User: The target is a hemerythrin-like domain-containing protein from an unclassified Rhizobium, and the binder is a nanobody.

Target sequence: MQAVRLIHAGKMALCAELEDIADRLPGNVDELACLSLAERLLPGLRHAHAYEENVLFPLYDQIASYDRASLSTDRLRTEHVADAFFADDITAMLFELGHAGRLRDPETFGFMLRGFFEGLRRHVAFEVEHVAAVIADRTVRSLT

Starting nanobody: EVQLVESGGGLVQAGGSLRLSCVASGITIKNTLLAWYRQPPGNERDWVATILADIIVEADSVKGRFTVSRDNAKNTLYLQMNSLEPEDTATYYCWDDEEDIWGQGTLVTVSS

Where do they meet?

Reply: The site is mostly helical. With each chain numbered sequentially, rather than by an antibody scheme, its middle includes target Val55, Pro58, Leu59, Gln62 and Ile63. The binder covers this largely nonpolar patch with Leu33 of CDR1, framework residues Trp47 and Thr50, and Leu52, Ile55 and Val57 of CDR2.

On one side, binder Asp54 forms a salt bridge with target Arg138, and binder Asn31 rests against target Leu143. On the other, CDR3 places Trp95 against target Ala3 and Tyr51, and Asp97 at the start of the target chain.

All structures and effects here come from a structure prediction model, not from measurement, and real binding may differ.

User: What does p.Asp97Tyr do to the nanobody?

Reply: It is predicted to destabilize the complex severely. Binder Asp97 lies against target Met1 and hydrogen-bonds to the backbone of Gln2 and Ala3. With tyrosine, the model cannot place the binder reliably, so the new contacts are unknown. A small carboxylate suits the exposed backbone NH groups at the start of a helix, and a bulky aromatic ring probably cannot substitute. The starting design remains the reference, the best so far against which each candidate is judged.

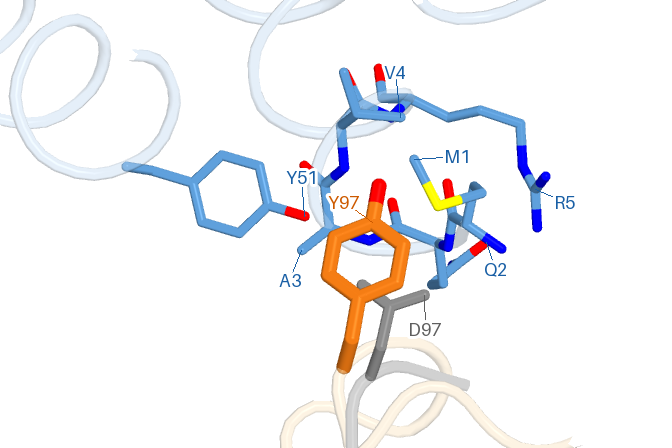
Binder p.Asp97Tyr is laid onto the earlier pose near target Met1, Gln2 and Ala3, with the old side chain gray, the new one orange and target residues blue. Only one of the repeated predictions is pictured each time, with dashes for its possible hydrogen bonds; some don't hold up in repeat predictions, and the text doesn't count them.

User: What about p.Leu52Asp + p.Ile55Asn?

Reply: This candidate is expected to be a far weaker binder, and it is dropped. In the reference, binder Leu52 meets target Leu59 and Thr139, while binder Ile55 meets target Gln62, Ile63 and Arg138. No dependable pose emerges after the replacements. Burying charged or polar groups on this patch is probably costly, though neither replacement can be blamed alone.

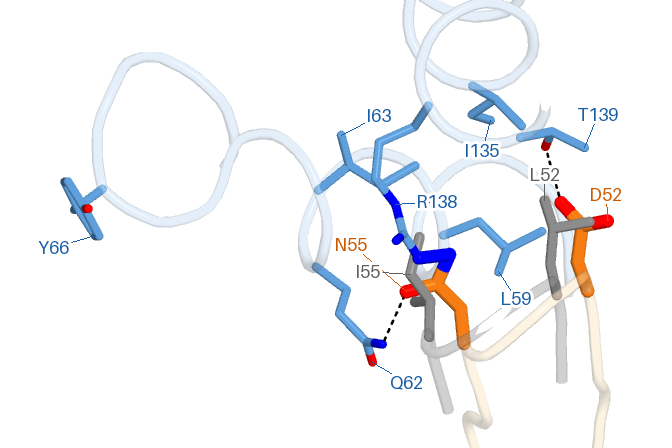
Binder p.Leu52Asp + p.Ile55Asn is shown with target residues including Leu59, Gln62, Ile63, Arg138 and Thr139.

User: How does p.Ile56Val + p.Glu98Gln compare?

Reply: Predicted affinity is about the same, so the reference stands. Binder Ile56 in CDR2 only grazes target Gln62, and valine has no consistent contact. In CDR3, residue 98 brushes target Gln2 as either glutamate or glutamine. Such marginal contacts may explain why both conservative replacements are tolerated together.

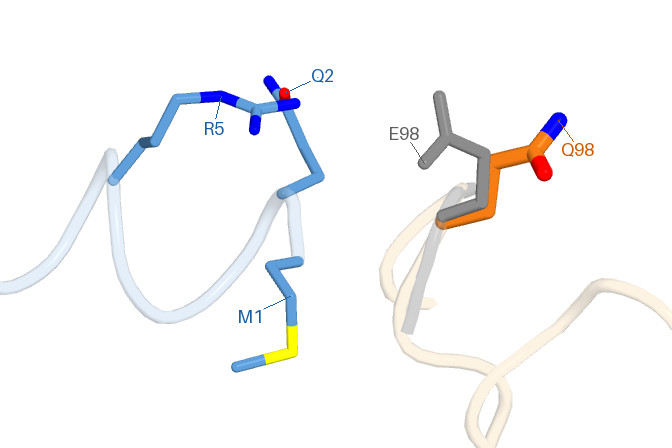
Binder p.Glu98Gln appears beside target Met1, Gln2 and Arg5.

User: And p.Ala53Val + p.Ile56Gly?

Reply: The pair is predicted to stabilize the complex. Binder Ala53 in CDR2 hardly reaches target Ser142, whereas valine sits against both Thr139 and Ser142, and binder Leu52 gives up its own contact with Thr139. Binder Gly56, like the isoleucine, only skims target Gln62. Valine's extra methyl groups may fill space beside the helix while glycine lets the loop adjust, but this candidate does not separate their contributions. Both enter the reference.

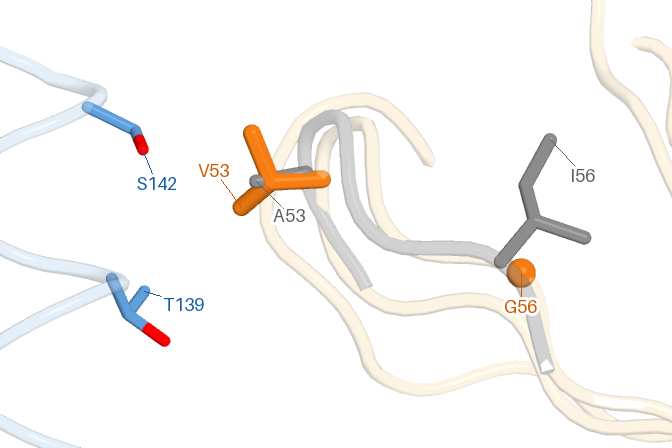
Binder p.Ala53Val + p.Ile56Gly is shown with target Thr139 and Ser142.

User: What happens with p.Val53Tyr?

Reply: It is expected to reduce affinity. Tyrosine keeps the contact with target Thr139 but trades Ser142 for Leu143. Meanwhile, binder Asn31 loses target Leu143, and the salt bridge between binder Asp54 and target Arg138 disappears. The ring seems too large to fit without disturbing its neighbors, and Val53 stays.

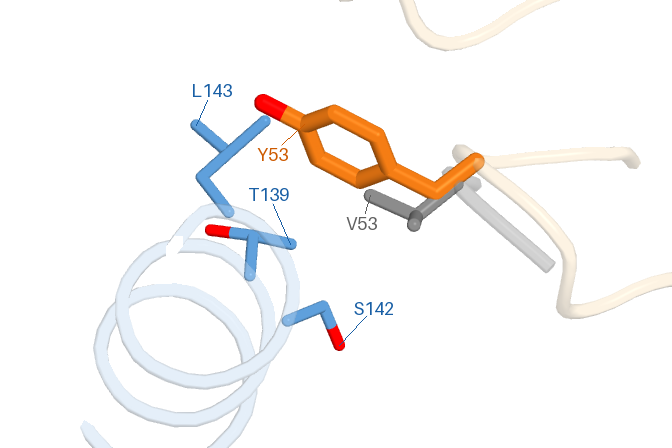
Binder p.Val53Tyr is drawn with target Thr139, Ser142 and Leu143.

User: How does p.Val57Pro fare?

Reply: It is expected neither to help nor to hurt. Proline touches the same target residues as binder Val57, namely Pro58, Leu59 and Gln62. Both side chains are compact and nonpolar, and the backbone apparently accepts the ring. The reference keeps valine.

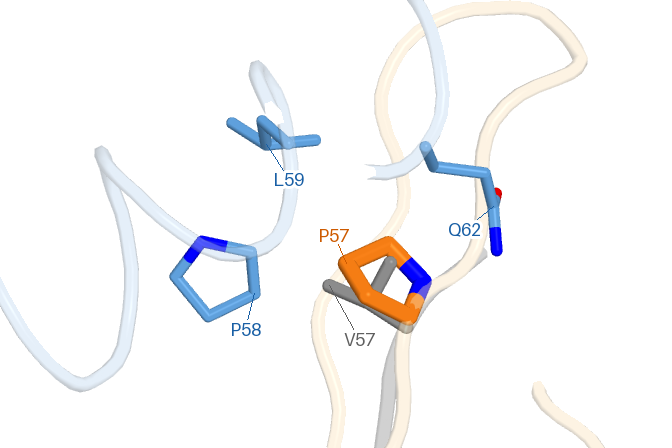
Binder p.Val57Pro is shown against target Pro58, Leu59 and Gln62.

User: What is the prediction for p.Gly56Leu?

Reply: A weaker binder is expected, so Gly56 is retained. Either residue makes only glancing contact with target Gln62, but with leucine, binder Val53 no longer rests on target Thr139. The effect therefore looks indirect: glycine may permit a CDR2 shape that seats Val53 well.

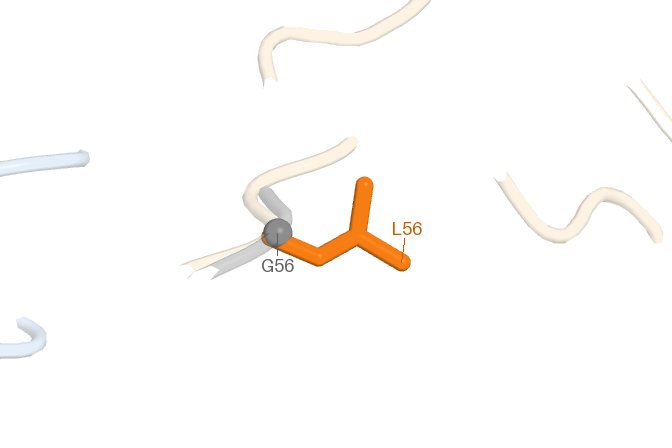
Binder p.Gly56Leu is shown with no target residue close enough to draw.

User: What about p.Leu33Ile + p.Val57Asp?

Reply: Together they are predicted to destabilize the complex, and neither is kept. Binder residue 33 shifts from target Met1 and Val55 to Leu59. Binder Asp57 retains target Pro58 but loses Leu59 and Gln62. Binder Trp47 also parts from target Pro58, and binder Val53 from target Thr139.

New hydrogen bonds link the binder's Gly56 backbone to target Gln62, and binder Glu98 to the target's Met1 backbone, but they apparently do not repay the lost packing. A charge beside the nonpolar patch or the altered branching at position 33 could be responsible.

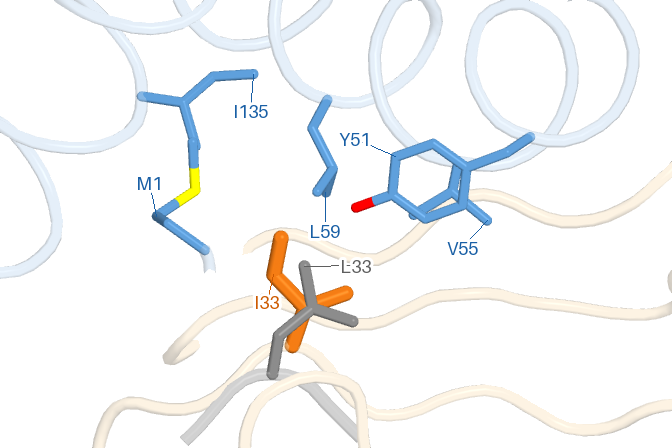
Binder p.Leu33Ile appears with target Met1, Tyr51, Val55, Leu59 and Ile135.

User: And p.Glu98Ser?

Reply: Predicted stability is essentially unchanged, and the reference stays as it is. Binder Glu98 lightly touches target Met1 and Gln2, while serine brushes only Gln2. As with glutamine earlier, removing this peripheral charge seems to matter little.

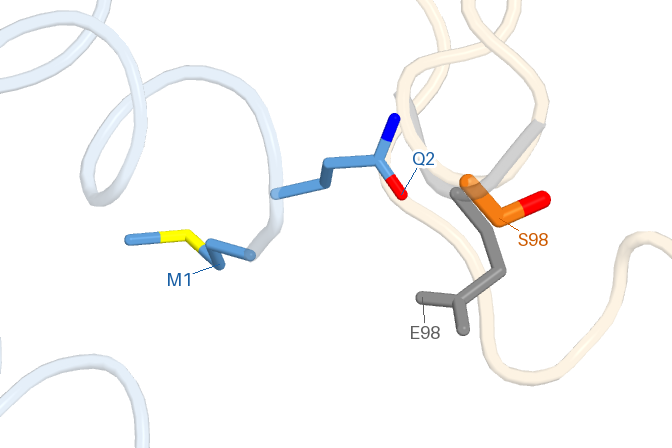
Binder p.Glu98Ser is drawn beside target Met1 and Gln2.

User: What does p.Asp100Gln do?

Reply: This replacement is expected to enhance affinity. Binder Asp100 in CDR3 has no persistent contact with the target, while glutamine lies against target Gln2 and Ala3. Its longer, uncharged side chain probably reaches a surface that aspartate cannot, extending the interface near binder Asp97. Gln100 joins the reference.

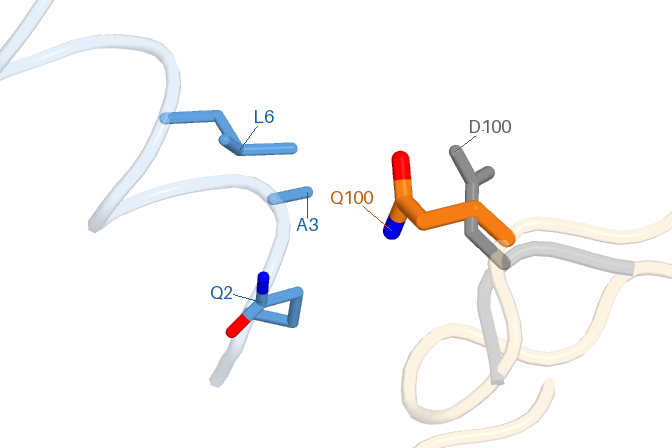
Binder p.Asp100Gln is shown with target Gln2, Ala3 and Leu6.

User: How does p.Ile55Leu compare?

Reply: The candidate is expected to bind about as well as the reference, which keeps isoleucine. Binder Ile55 contacts target Leu59, Gln62, Ile63 and Arg138, whereas leucine retains only Ile63. The contacts do not explain the even outcome, although similar hydrophobic bulk may be enough here.

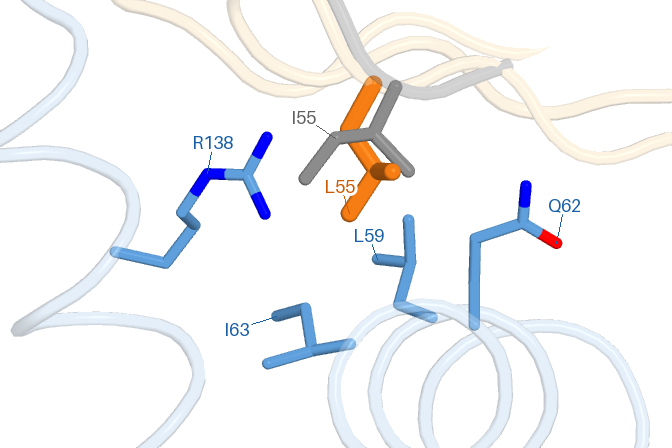
Binder p.Ile55Leu appears among target Leu59, Gln62, Ile63 and Arg138.

User: What happens with p.Ile55Asp + p.Asp97Phe?

Reply: That combination is expected to hurt greatly and is discarded. The model finds no trustworthy arrangement of the two chains. A charge replaces binder Ile55 beside target Leu59 and Ile63, and phenylalanine's side chain cannot make the hydrogen bonds from binder Asp97 to the backbone of target Met1, Gln2 and Ala3. Either change could be damaging.

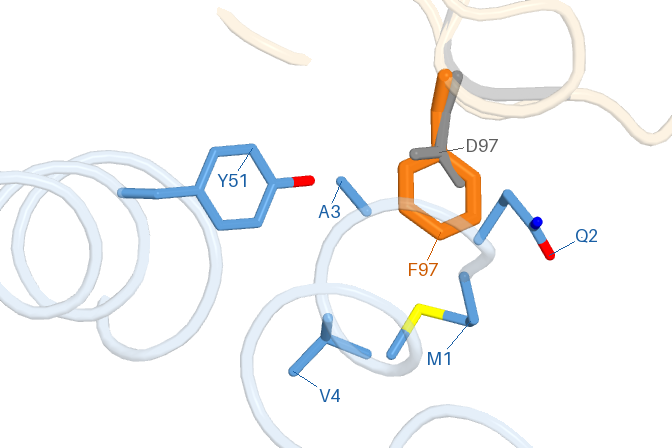
Binder p.Asp97Phe is laid onto the earlier pose near target Met1, Gln2, Ala3, Val4 and Tyr51.

User: What about p.Asp97Ala?

Reply: It is expected to reduce affinity sharply, so Asp97 stays. Alanine loses the hydrogen bonds to the target backbone and scarcely reaches target Ala3. Binder Trp47 and Thr50 lose target Val55, and binder Trp95 loses Ala3, although binder Leu33 gains target Met1. Since a small residue suffers as the aromatic ones do, bulk alone is an unlikely explanation. The carboxylate probably anchors the wider interface.

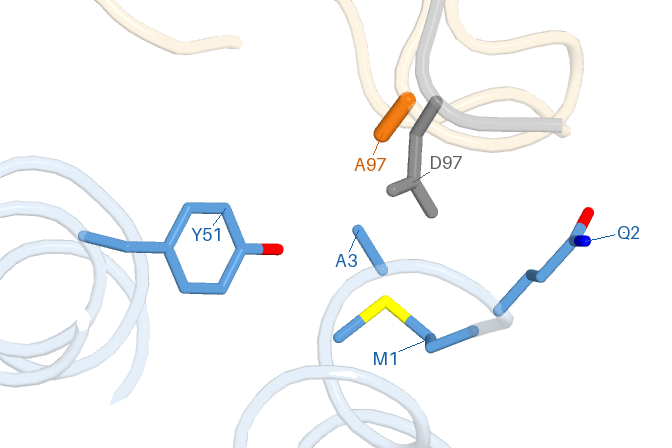
Binder p.Asp97Ala is shown with target Met1, Gln2, Ala3 and Tyr51.

User: How does p.Val57Thr fare?

Reply: A stronger binder is expected, and this candidate becomes the reference. Threonine preserves valine's contacts with target Pro58 and Leu59 and loses the one with Gln62, which does not account for the gain. It keeps the branched shape while swapping a methyl for a hydroxyl, perhaps suiting a partly exposed position. That would fit the tolerance of compact proline and the poorer result of the pair containing charged aspartate.

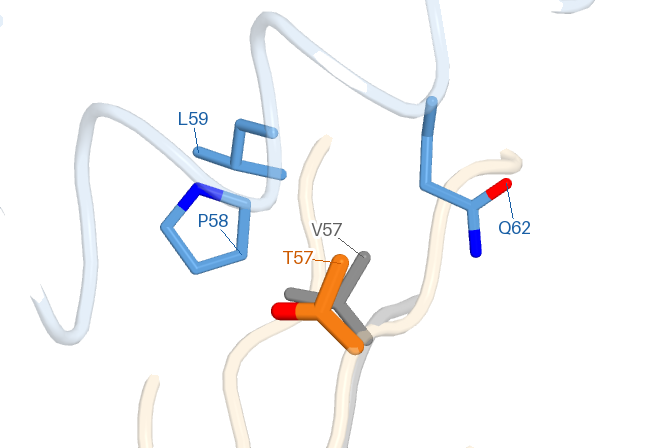
Binder p.Val57Thr is drawn against target Pro58, Leu59 and Gln62.

User: And p.Asn31Tyr?

Reply: No appreciable change in affinity is predicted. This CDR1 position leans on target Leu143 with either side chain, so the larger ring finds no additional partner. Asn31 remains in the reference.

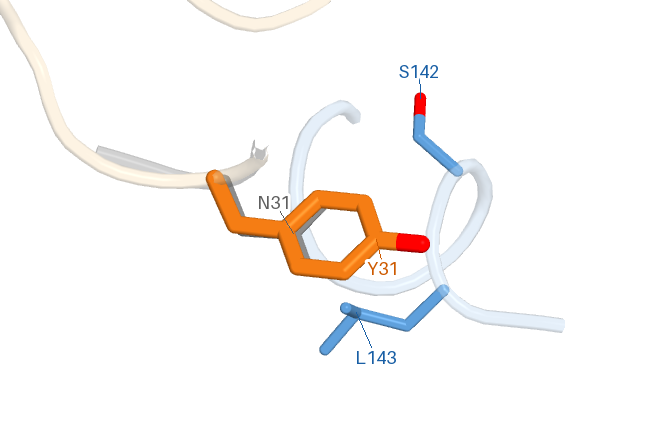
Binder p.Asn31Tyr appears beside target Ser142 and Leu143.

User: What does p.Ile55Leu do now that binder Thr57 is present?

Reply: Again, it is predicted to leave stability about level. Leucine now meets target Gln62 and Ile63 but lacks isoleucine's contacts with Leu59 and Arg138. The position seems to accept either aliphatic shape, and Ile55 is kept.

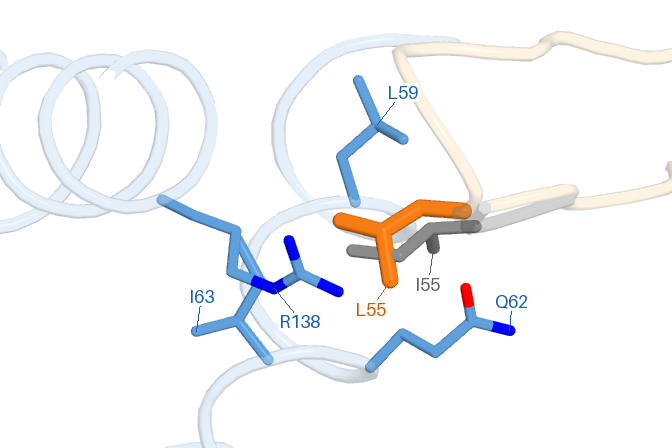
Binder p.Ile55Leu is shown with target Leu59, Gln62, Ile63 and Arg138.

User: What is the prediction for p.Lys30Ala?

Reply: It is expected to make little difference and is not carried forward. Neither lysine nor alanine at this CDR1 position has a lasting contact with the target, so there is presumably little to lose or gain.

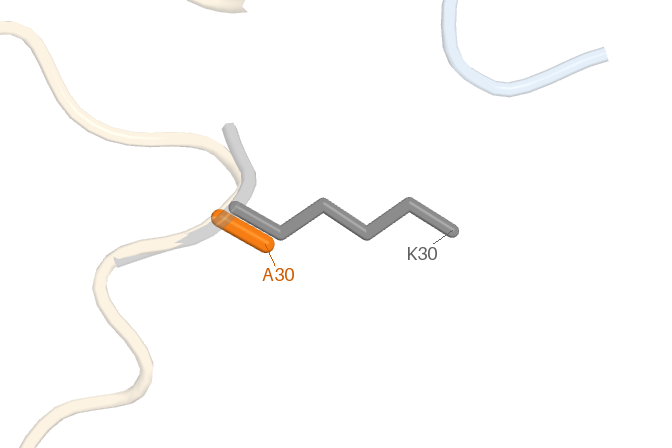
Binder p.Lys30Ala is shown with no target residue near enough to include.

User: Which design is best overall?

Reply: The one carrying p.Ala53Val + p.Ile56Gly + p.Val57Thr + p.Asp100Gln. It is expected to be a much stronger binder than the starting nanobody, and its interface is modelled with confidence.

Its sequence is: EVQLVESGGGLVQAGGSLRLSCVASGITIKNTLLAWYRQPPGNERDWVATILVDIGTEADSVKGRFTVSRDNAKNTLYLQMNSLEPEDTATYYCWDDEEQIWGQGTLVTVSS

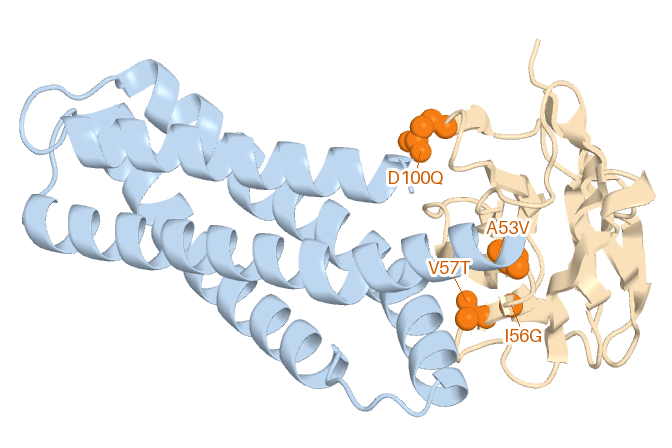
The whole final complex is shown with the target pale blue, the binder pale orange and the side chains that differ from the start as orange spheres.

User: What does this target want from a binder?

Reply: The predictions favor aspartate at binder position 97, hydrogen-bonded to the backbone of target Met1, Gln2 and Ala3. Nearby, binder Trp95 covers target Ala3 and Tyr51, and glutamine is preferred to aspartate at 100, where it ends up against target Gln2 and Leu6.

Over target Val55, Leu59 and Ile63, the favored design presents a mostly nonpolar surface made of binder Leu33, Trp47, Thr50, Leu52 and Ile55, with leucine acceptable at 55. CDR2 does best with valine at 53 against target Thr139 and Ser142, glycine at 56, and threonine at 57 against target Pro58 and Leu59, while binder Asp54 keeps its salt bridge to target Arg138.

Binder positions 30, 31 and 98 tolerate the replacements tried. The predictions disfavor tyrosine at 53, leucine at 56 and, above all, losing Asp97. Aspartate at 52, 55 or 57 also looks best avoided, though that evidence comes only from paired replacements.